# Reshaping a minibinder for a Mesonia IPExxxVDY family protein

The target is an IPExxxVDY family protein from Mesonia.

Target sequence, possibly a single domain: MANKLMLDSFIEEDFDLIAIHCSLEAYHLSFLLNKNLNFRLKRELLDVDFAYKKGTAYYQLFSYCDDYQQCTYYLVENKHSIKASNLYSEGSLFKSEDTYSTQLIPEYKKVDYFLKIENEGLPANTKELIAELQKITSIITAYKVDFDTLKSVENLTFN

Starting binder sequence: SEELEEIKELVEFYYDNRPDPEKVKTDEDFVRYVAKRLVPHVTYDYEEFREVVRKFLKEVIEAQQ

The predicted pose of the binder on its target:
Amino acid sequence: MANKLMLDSFIEEDFDLIAIHCSLEAYHLSFLLNKNLNFRLKRELLDVDFAYKKGTAYYQLFSYCDDYQQCTYYLVENKHSIKASNLYSEGSLFKSEDTYSTQLIPEYKKVDYFLKIENEGLPANTKELIAELQKITSIITAYKVDFDTLKSVENLTFN
Amino acid sequence: SEELEEIKELVEFYYDNRPDPEKVKTDEDFVRYVAKRLVPHVTYDYEEFREVVRKFLKEVIEAQQ
């Protein structure tokens, strides 16, 4: 069973990845994508969580599946801030909380969101999608990401 | 107005998508959560905008009953 699931994942058709630079928070961006692109993004119950040396980061994840086109869209935050107690909490006189910036995909530090598009066997027409994204006023820029440049691609596996 | 209609739809989207359940337990928690996040993008000050969000939250709840 585990071998079958890994094999299916390994044989999976290509997915497309779009980087989005947008200062809106995830709910607002997701709403605009639904309104302007006729998406049906809904927030997943569980965020994408990653443990770092300074604590756990939680990246909000929105998704929807279009059964007719057999395509699943994921919108995920790339940036998070971890609040951590100061290591010098001894004595309590100098207690402070430090914040540590994290990224889901560290090699793309400036990207605010990724839009992942999983297709079953057919490549997505991402040029038209990117053109539509760029028409949304609050989106500063959007562009396709080449998977070959990712060292952290496993972080985009949304179980 | 177009701004107000979009704000109402956005309030509904937040409501339907379960914002941070550990921080948002009451209607007033929801109002503060949403208003804080949206006020940079609207033409209202924070106090005025909380009243707008509160009104729309009430309308969204009533419409879904």
């Amino acid at each position: 069973m585990a071998n079958k699931l890994m094999l299916d994942s390994f044989i999976e058709e290509d997915f497309d990845l779009i980087a989005i630079h947008c200062s809106l928070e995830a709910y607002h961006l997701s709403f605009l994508l639904n309104k302007n692109l006729n998406f049906r993004l809904k927030r997943e119950l569980l965020d994408v969580d990653f443990a770092y040396k300074k604590g756990t980061a939680y990246y909000q994840l929105f998704s929807y599946c279009d059964d007719y086109q057999q395509c699943t869209y994921y919108l995920v935050e790339n940036k998070h801030s971890i609040k951590a107690s100061n290591l010098y909490s001894e004595g309590s006189l100098f207690k402070s909380e430090d914040t540590y910036s994290t990224q889901l995909i560290p090699e793309y530090k400036k990207v605010d969101y990724f839009l992942k598009i999983e297709n079953e066997g057919l490549p997505a027409n991402t040029k038209e999608l990117i053109a539509e994204l760029q028409k949304i006023t609050s989106i500063i820029t959007a562009y396709k990401v080449d998977f070959d440049t990712l060292k952290s691609v496993e972080n985009l596996t949304f179980n | 107005s177009e701004e107000l209609e979009e704000i109402k739809e956005l309030v509904e989207f937040y409501y339907d998508n379960r914002p941070d359940p550990e921080k948002v337990k009451t209607d007033e928690d929801f109002v503060r959560y949403v208003a804080k996040r949206l006020v940079p993008h609207v033409t209202y000050d924070y106090e005025e905008f909380r009243e707008v969000v509160r009104k729309f939250l009430k309308e969204v709840i009533e419409a879904q009953q």

All structures and binding outcomes described here are computed predictions, not measurements.

## The loop after helix 1 and the flanking helices

Are the binder replacements Arg18→Asn and Pro19→Val worth keeping, worth cutting, or indifferent? Indifferent: predicted binding is about flat, so the starting design remains the parent, the best design so far. In the binder's loop, Val19 rests against target Tyr27, which proline only grazes, while Asn18 stays as peripheral as arginine. Binder Arg37 gains a salt bridge to target Glu25, but binder Asn17 loses its backbone hydrogen bond to Tyr27, so gains and losses may cancel.

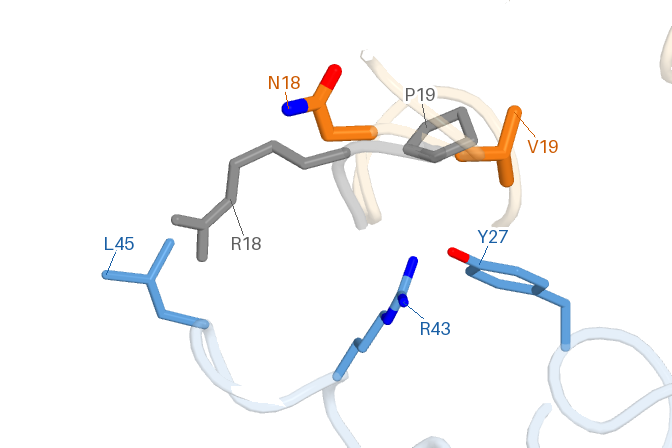
Arg18→Asn and Pro19→Val, with old side chains gray, new ones orange, and target Tyr27, Arg43 and Leu45 blue. In every panel, a dashed line is a polar contact in that particular model; the description keeps to bonds found in a majority of the models.

How does the mutant with Tyr14→Lys and Arg18→Glu bind compared with the parent? Far more weakly, by prediction, and it cannot be placed reliably on the target. In the parent, Tyr14 on helix 1 lies against target Tyr27. Trading that ring for a flexible, charged chain is a plausible cost, though the charge reversal at position 18 may contribute.

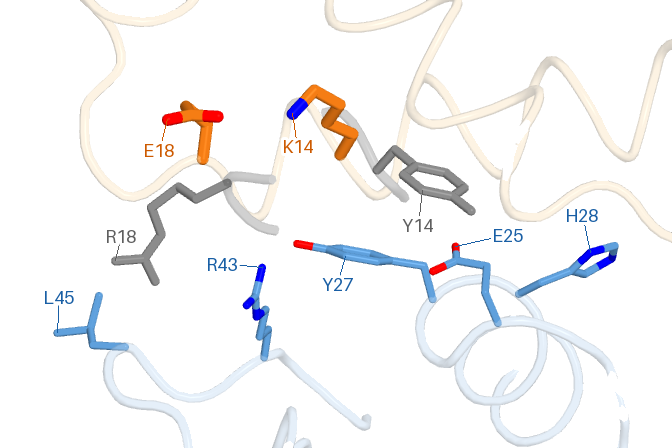
Tyr14→Lys and Arg18→Glu laid onto the parent's pose, with target Glu25, Tyr27, His28, Arg43 and Leu45.

Should we expect Leu38→Phe to leave binding intact, or change it? Expect a large change for the worse. Leu38, on binder helix 2, sits against target His28, whereas the mutant has no dependable bound arrangement. The rigid, larger ring probably does not fit the space that leucine fills.

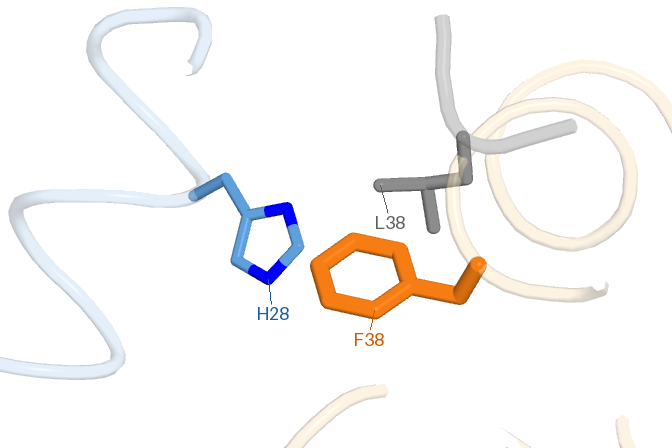
Leu38→Phe beside target His28.

How do Pro19→Val and Gln64→Arg change affinity? They are predicted to raise it, and this mutant becomes the parent. Val19 again makes fuller contact with target Tyr27, binder Arg37 gains its salt bridge to target Glu25, and binder Asn17 loses its backbone bond to Tyr27. Position 64, on helix 3, has no lasting target contact with either side chain. Valine's nonpolar contact is a tempting explanation, but neither replacement is tested alone.

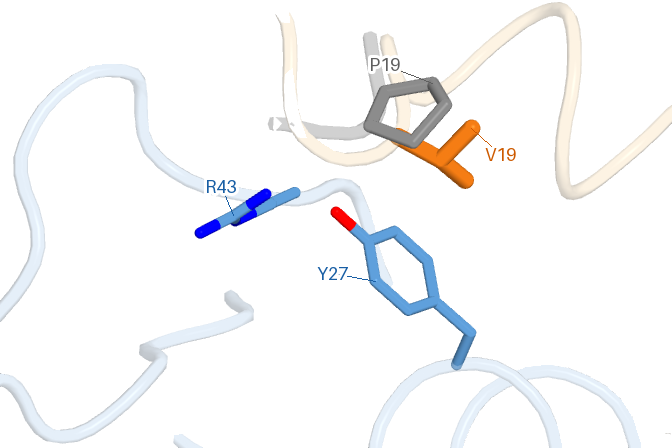
Pro19→Val with target Tyr27 and Arg43.

What is the call on Ala35→Ser with Lys36→Glu: keep, cut, or indifferent? Keep: modelled binding improves, and both pass into the parent. Neither helix 2 position steadily touches the target before or after. Binder Glu6 recovers a salt bridge to target Lys35 seen in the starting design, but no direct contact explains the gain.

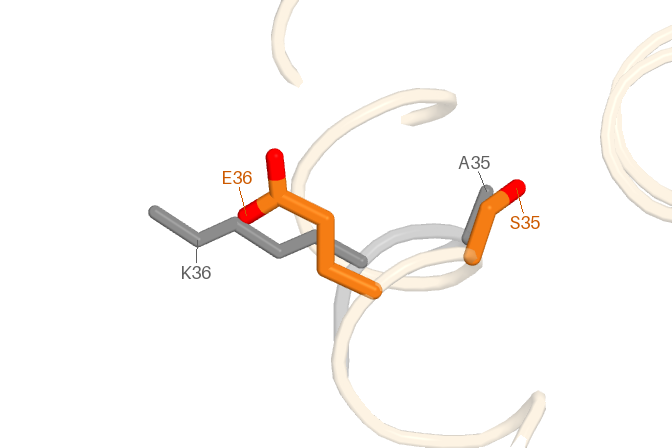
Ala35→Ser and Lys36→Glu, with no target residue near enough to draw.

## Contacts around target Arg43 and His28

How does the Asn17→Asp mutant compare with the parent? It is predicted to bind far more weakly, with no trustworthy placement. Binder Asn17, at the end of helix 1, nestles against target Tyr27 and Arg43 and hydrogen-bonds to the Arg43 backbone. Aspartate has nearly the same shape but carries a charge and lacks the amide's hydrogen-bond donor. That suggests the neutral amide matters more here than a negative charge near the arginine.

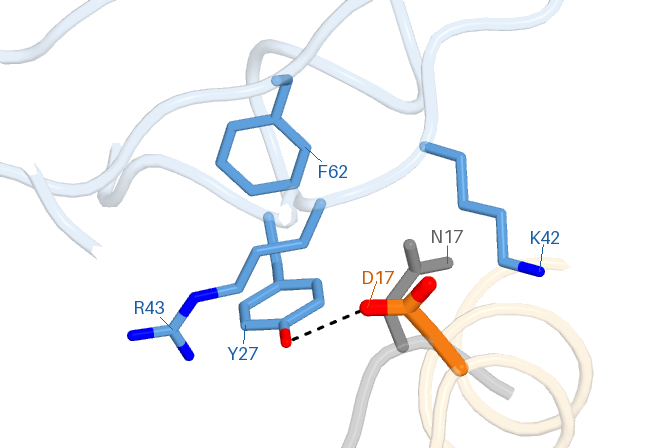
Asn17→Asp among target Tyr27, Lys42, Arg43 and Phe62.

Do Arg37→Trp and Leu38→Val leave binding intact, or change it? They change it greatly for the worse in the prediction, leaving the binder's position uncertain. Tryptophan cannot reproduce the salt bridge from Arg37 to target Glu25. Valine, shorter than leucine and less suited to a helix, may fall short of target His28. Either loss could be responsible.

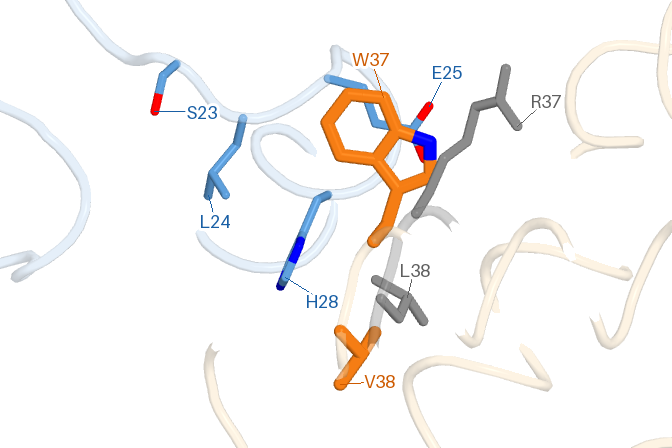
Arg37→Trp and Leu38→Val with target Ser23, Leu24, Glu25 and His28.

What do Leu10→Tyr and His41→Lys do to affinity? They lower predicted affinity sharply, and no convincing complex emerges. In the parent, Leu10 on helix 1 meets target His28 and Phe31, while His41, in the loop after helix 2, also leans on His28. A bulky polar ring and a positive charge may each disturb this patch, but their effects cannot be separated.

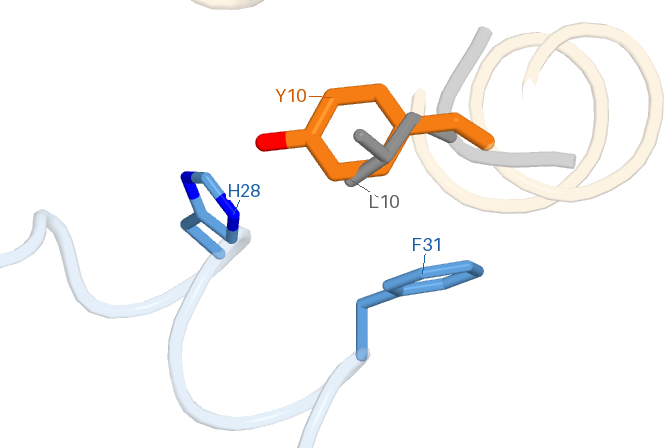
Leu10→Tyr beside target His28 and Phe31.

Should Glu6→Gln with Leu38→Met be kept or cut, or does it not matter? Cut: computed binding worsens. Binder Glu6 contacts target Phe31 and pairs with target Lys35, whereas neutral Gln6 only brushes them. Met38 preserves leucine's contact with target His28. Binder Tyr14 gains contact with His28 and a hydrogen bond to its backbone, and binder Tyr33 reaches target Glu25. These additions apparently fail to offset a looser position 6, a changed fit at 38, or both.

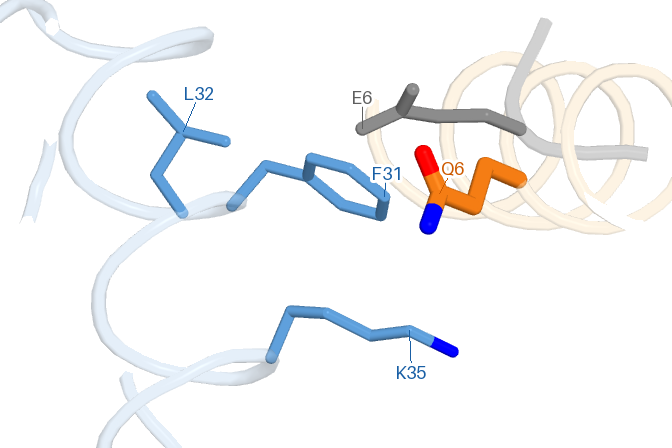
Glu6→Gln with target Phe31, Leu32 and Lys35.

## Along the target helix, from Tyr27 to Lys35

How does the Arg18→Met mutant bind relative to the parent? More tightly, by prediction, and it becomes the new parent. In the outgoing parent, Arg18 makes backbone hydrogen bonds to target Tyr27 and Arg43; Met18 instead lies against Tyr27. A flexible nonpolar chain plausibly suits that aromatic residue, and it also removes a positive charge near Arg43. The gain comes even though binder Glu6 loses its salt bridge to target Lys35.

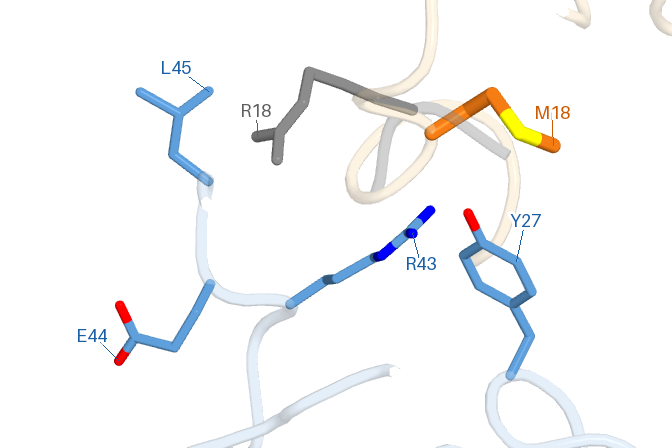
Arg18→Met with target Tyr27, Arg43, Glu44 and Leu45.

Should we expect Glu9→Leu and Tyr33→His to preserve binding, or alter it? Expect it to stay about the same, so neither is carried forward. Leu9 keeps the contact with target Phe31 but gives up glutamate's salt bridge to target Lys35, which now pairs with binder Glu6. His33 hydrogen-bonds to target Glu25, which tyrosine hardly reaches. These exchanges may roughly balance.

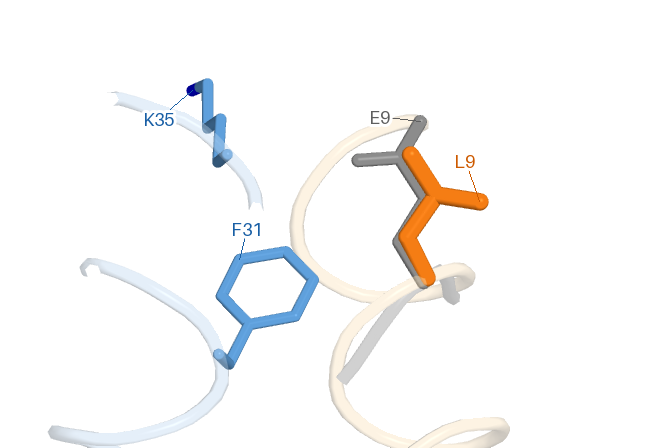
Glu9→Leu beside target Phe31 and Lys35.

How does Leu10→Phe change affinity? It is predicted to lower it greatly. Phe10 still touches target His28 and Phe31, and binder Asn17 regains its backbone bond to target Tyr27, but binder His41 loses contact with target Leu24. The larger ring may shift how the binder sits: touching the same residues need not mean fitting them equally well.

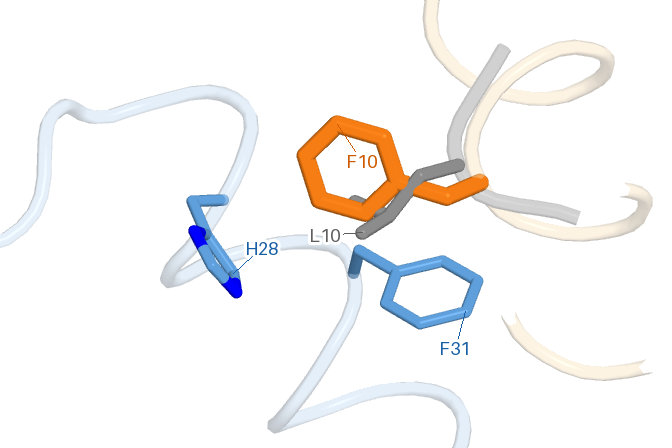
Leu10→Phe with target His28 and Phe31.

Is Leu38→His a keep, a cut, or indifferent? A cut: predicted binding is far worse. His38 still meets target His28. Binder Asp20 gains a hydrogen bond to target Tyr27 and a salt bridge to target Arg43, and binder Asn17 bonds to Tyr27 through the backbone. However, binder Glu6, Leu10 and Phe13 lose contact with target Phe31, His28 and Phe62, respectively. The polar ring seems to unseat helix 1, at a cost the new polar bonds do not repay.

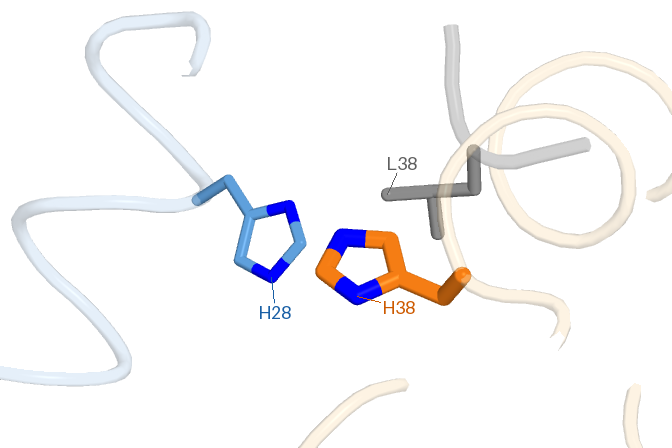
Leu38→His beside target His28.

## The target's aromatic patch and its edges

How does the mutant with Asn17→Trp and His41→Thr compare with the parent? Its modelled binding is far weaker, and its placement is unresolved. Tryptophan is probably too large to reproduce the hydrogen bond from Asn17 to the backbone of target Arg43. Threonine may be too short to reach target Leu24 and His28 as His41 does. Neither can be blamed alone.

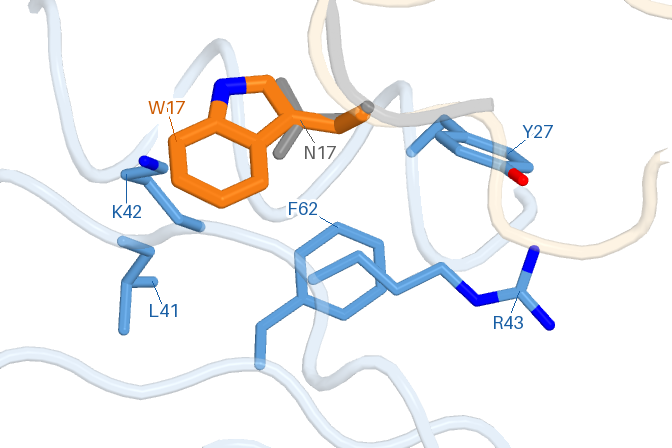
Asn17→Trp laid onto the parent's pose, with target Tyr27, Leu41, Lys42, Arg43 and Phe62.

Does Met18→Asn leave binding intact, or change it? It changes predicted binding for the worse, so methionine stays. The shorter, polar asparagine only skims target Tyr27, where Met18 makes solid contact. This supports the idea that position 18 benefits from a long nonpolar side chain.

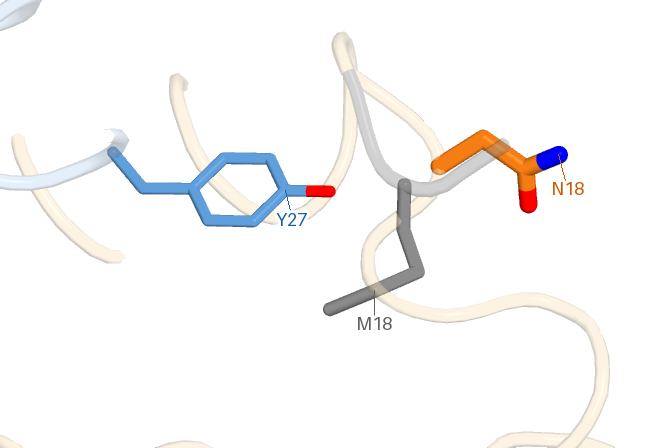
Met18→Asn beside target Tyr27.

How do Leu10→Arg and Val52→Ile affect affinity? Predicted affinity falls steeply, with no reliable bound structure. Arginine puts a long, charged chain where Leu10 fits against target His28 and Phe31. Val52, on binder helix 3, has no steady contact with the target in the parent, making position 10 the likelier cause, although this pair does not prove it.

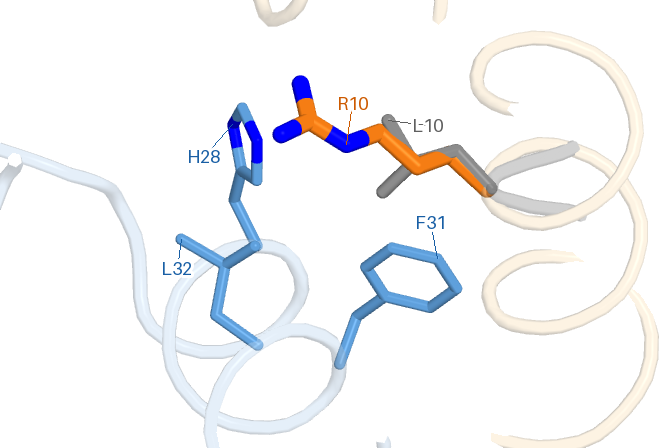
Leu10→Arg laid onto the parent's pose, with target His28, Phe31 and Leu32.

What is the call on Glu9→Asn with Asp20→Gly: keep, cut, or indifferent? Indifferent: computed binding is roughly level, and the parent stands. Asn9 still touches target Phe31 but cannot form the salt bridge to target Lys35. Position 20 stays at the fringe of target Arg43. New salt bridges from binder Glu6 to Lys35 and binder Glu22 to Arg43 may compensate.

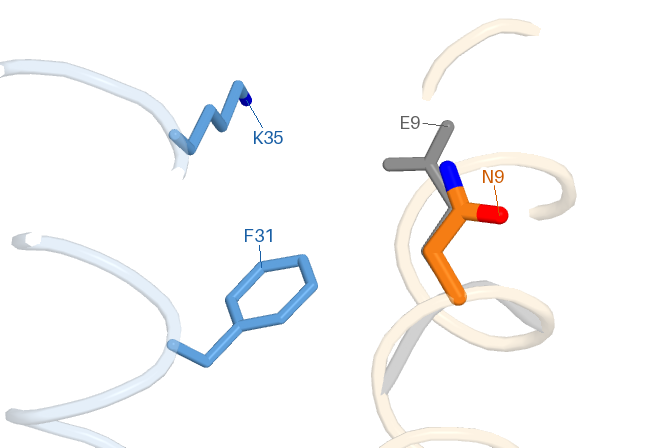
Glu9→Asn with target Phe31 and Lys35.

How does the mutant with Phe13→Met and Asn17→Trp bind compared with the parent? Far more weakly, by prediction, without a credible docked position. Binder Phe13 sits among target Tyr27, Ser30, Phe31 and Phe62, a largely aromatic surface that methionine may fill less well. Tryptophan also removes the Asn17 amide beside target Arg43, so this result does not isolate the value of Phe13.

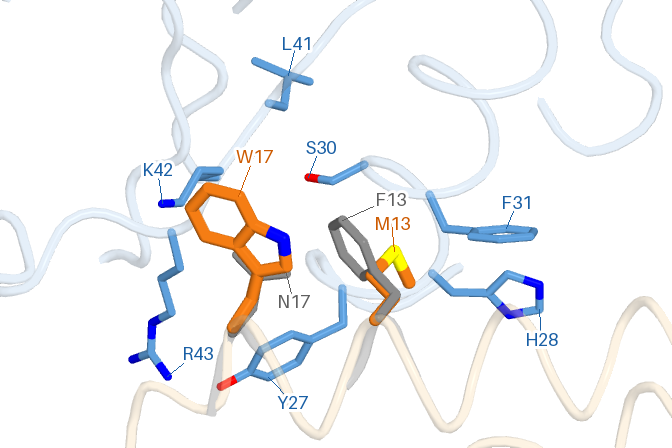
Phe13→Met and Asn17→Trp laid onto the parent's pose, with target Tyr27, His28, Ser30, Phe31, Leu41, Lys42 and Arg43.

## The interface as a whole

The best design combines Arg18→Met, Pro19→Val, Ala35→Ser, Lys36→Glu and Gln64→Arg. It is predicted to bind far better than the starting design, with a confidently modelled interface.

Its sequence: SEELEEIKELVEFYYDNMVDPEKVKTDEDFVRYVSERLVPHVTYDYEEFREVVRKFLKEVIEARQ

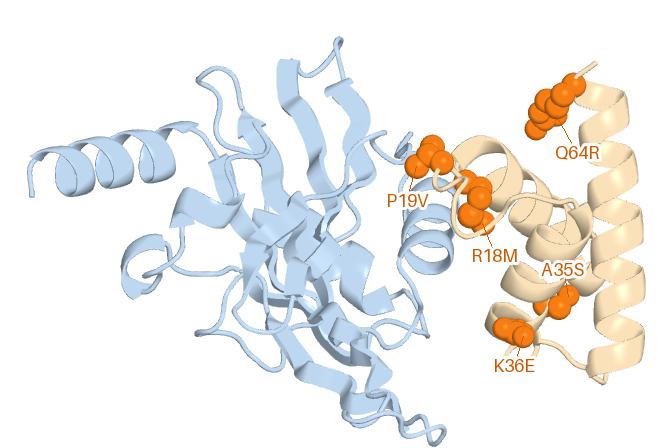
The final complex, with the target pale blue, the binder pale orange, and side chains that differ from the start as orange spheres.

What does this target want from a binder? The predictions favor a closely fitted, largely nonpolar surface around target Tyr27, His28 and Phe31. On the binder, that means leucine at positions 10 and 38, where every ring tried alone fares far worse, and asparagine at 17 for its hydrogen bond to the target Arg43 backbone. Aromatic Phe13 and Tyr14, Arg37 paired with target Glu25, and His41 against target Leu24 and His28 also look worth preserving, though each is replaced only alongside another residue.

In the binder's loop, the predictions favor methionine at 18 against target Tyr27, and possibly valine at 19, which in the final design lies against target Arg43 and Leu45. Binder position 9 appears more forgiving, perhaps because Glu6 can take over the pairing with target Lys35. They argue against rings at binder positions 10 and 38, aspartate at 17 and asparagine at 18, and, less directly, against positive charges at 10, 14 or 41 and tryptophan at 17.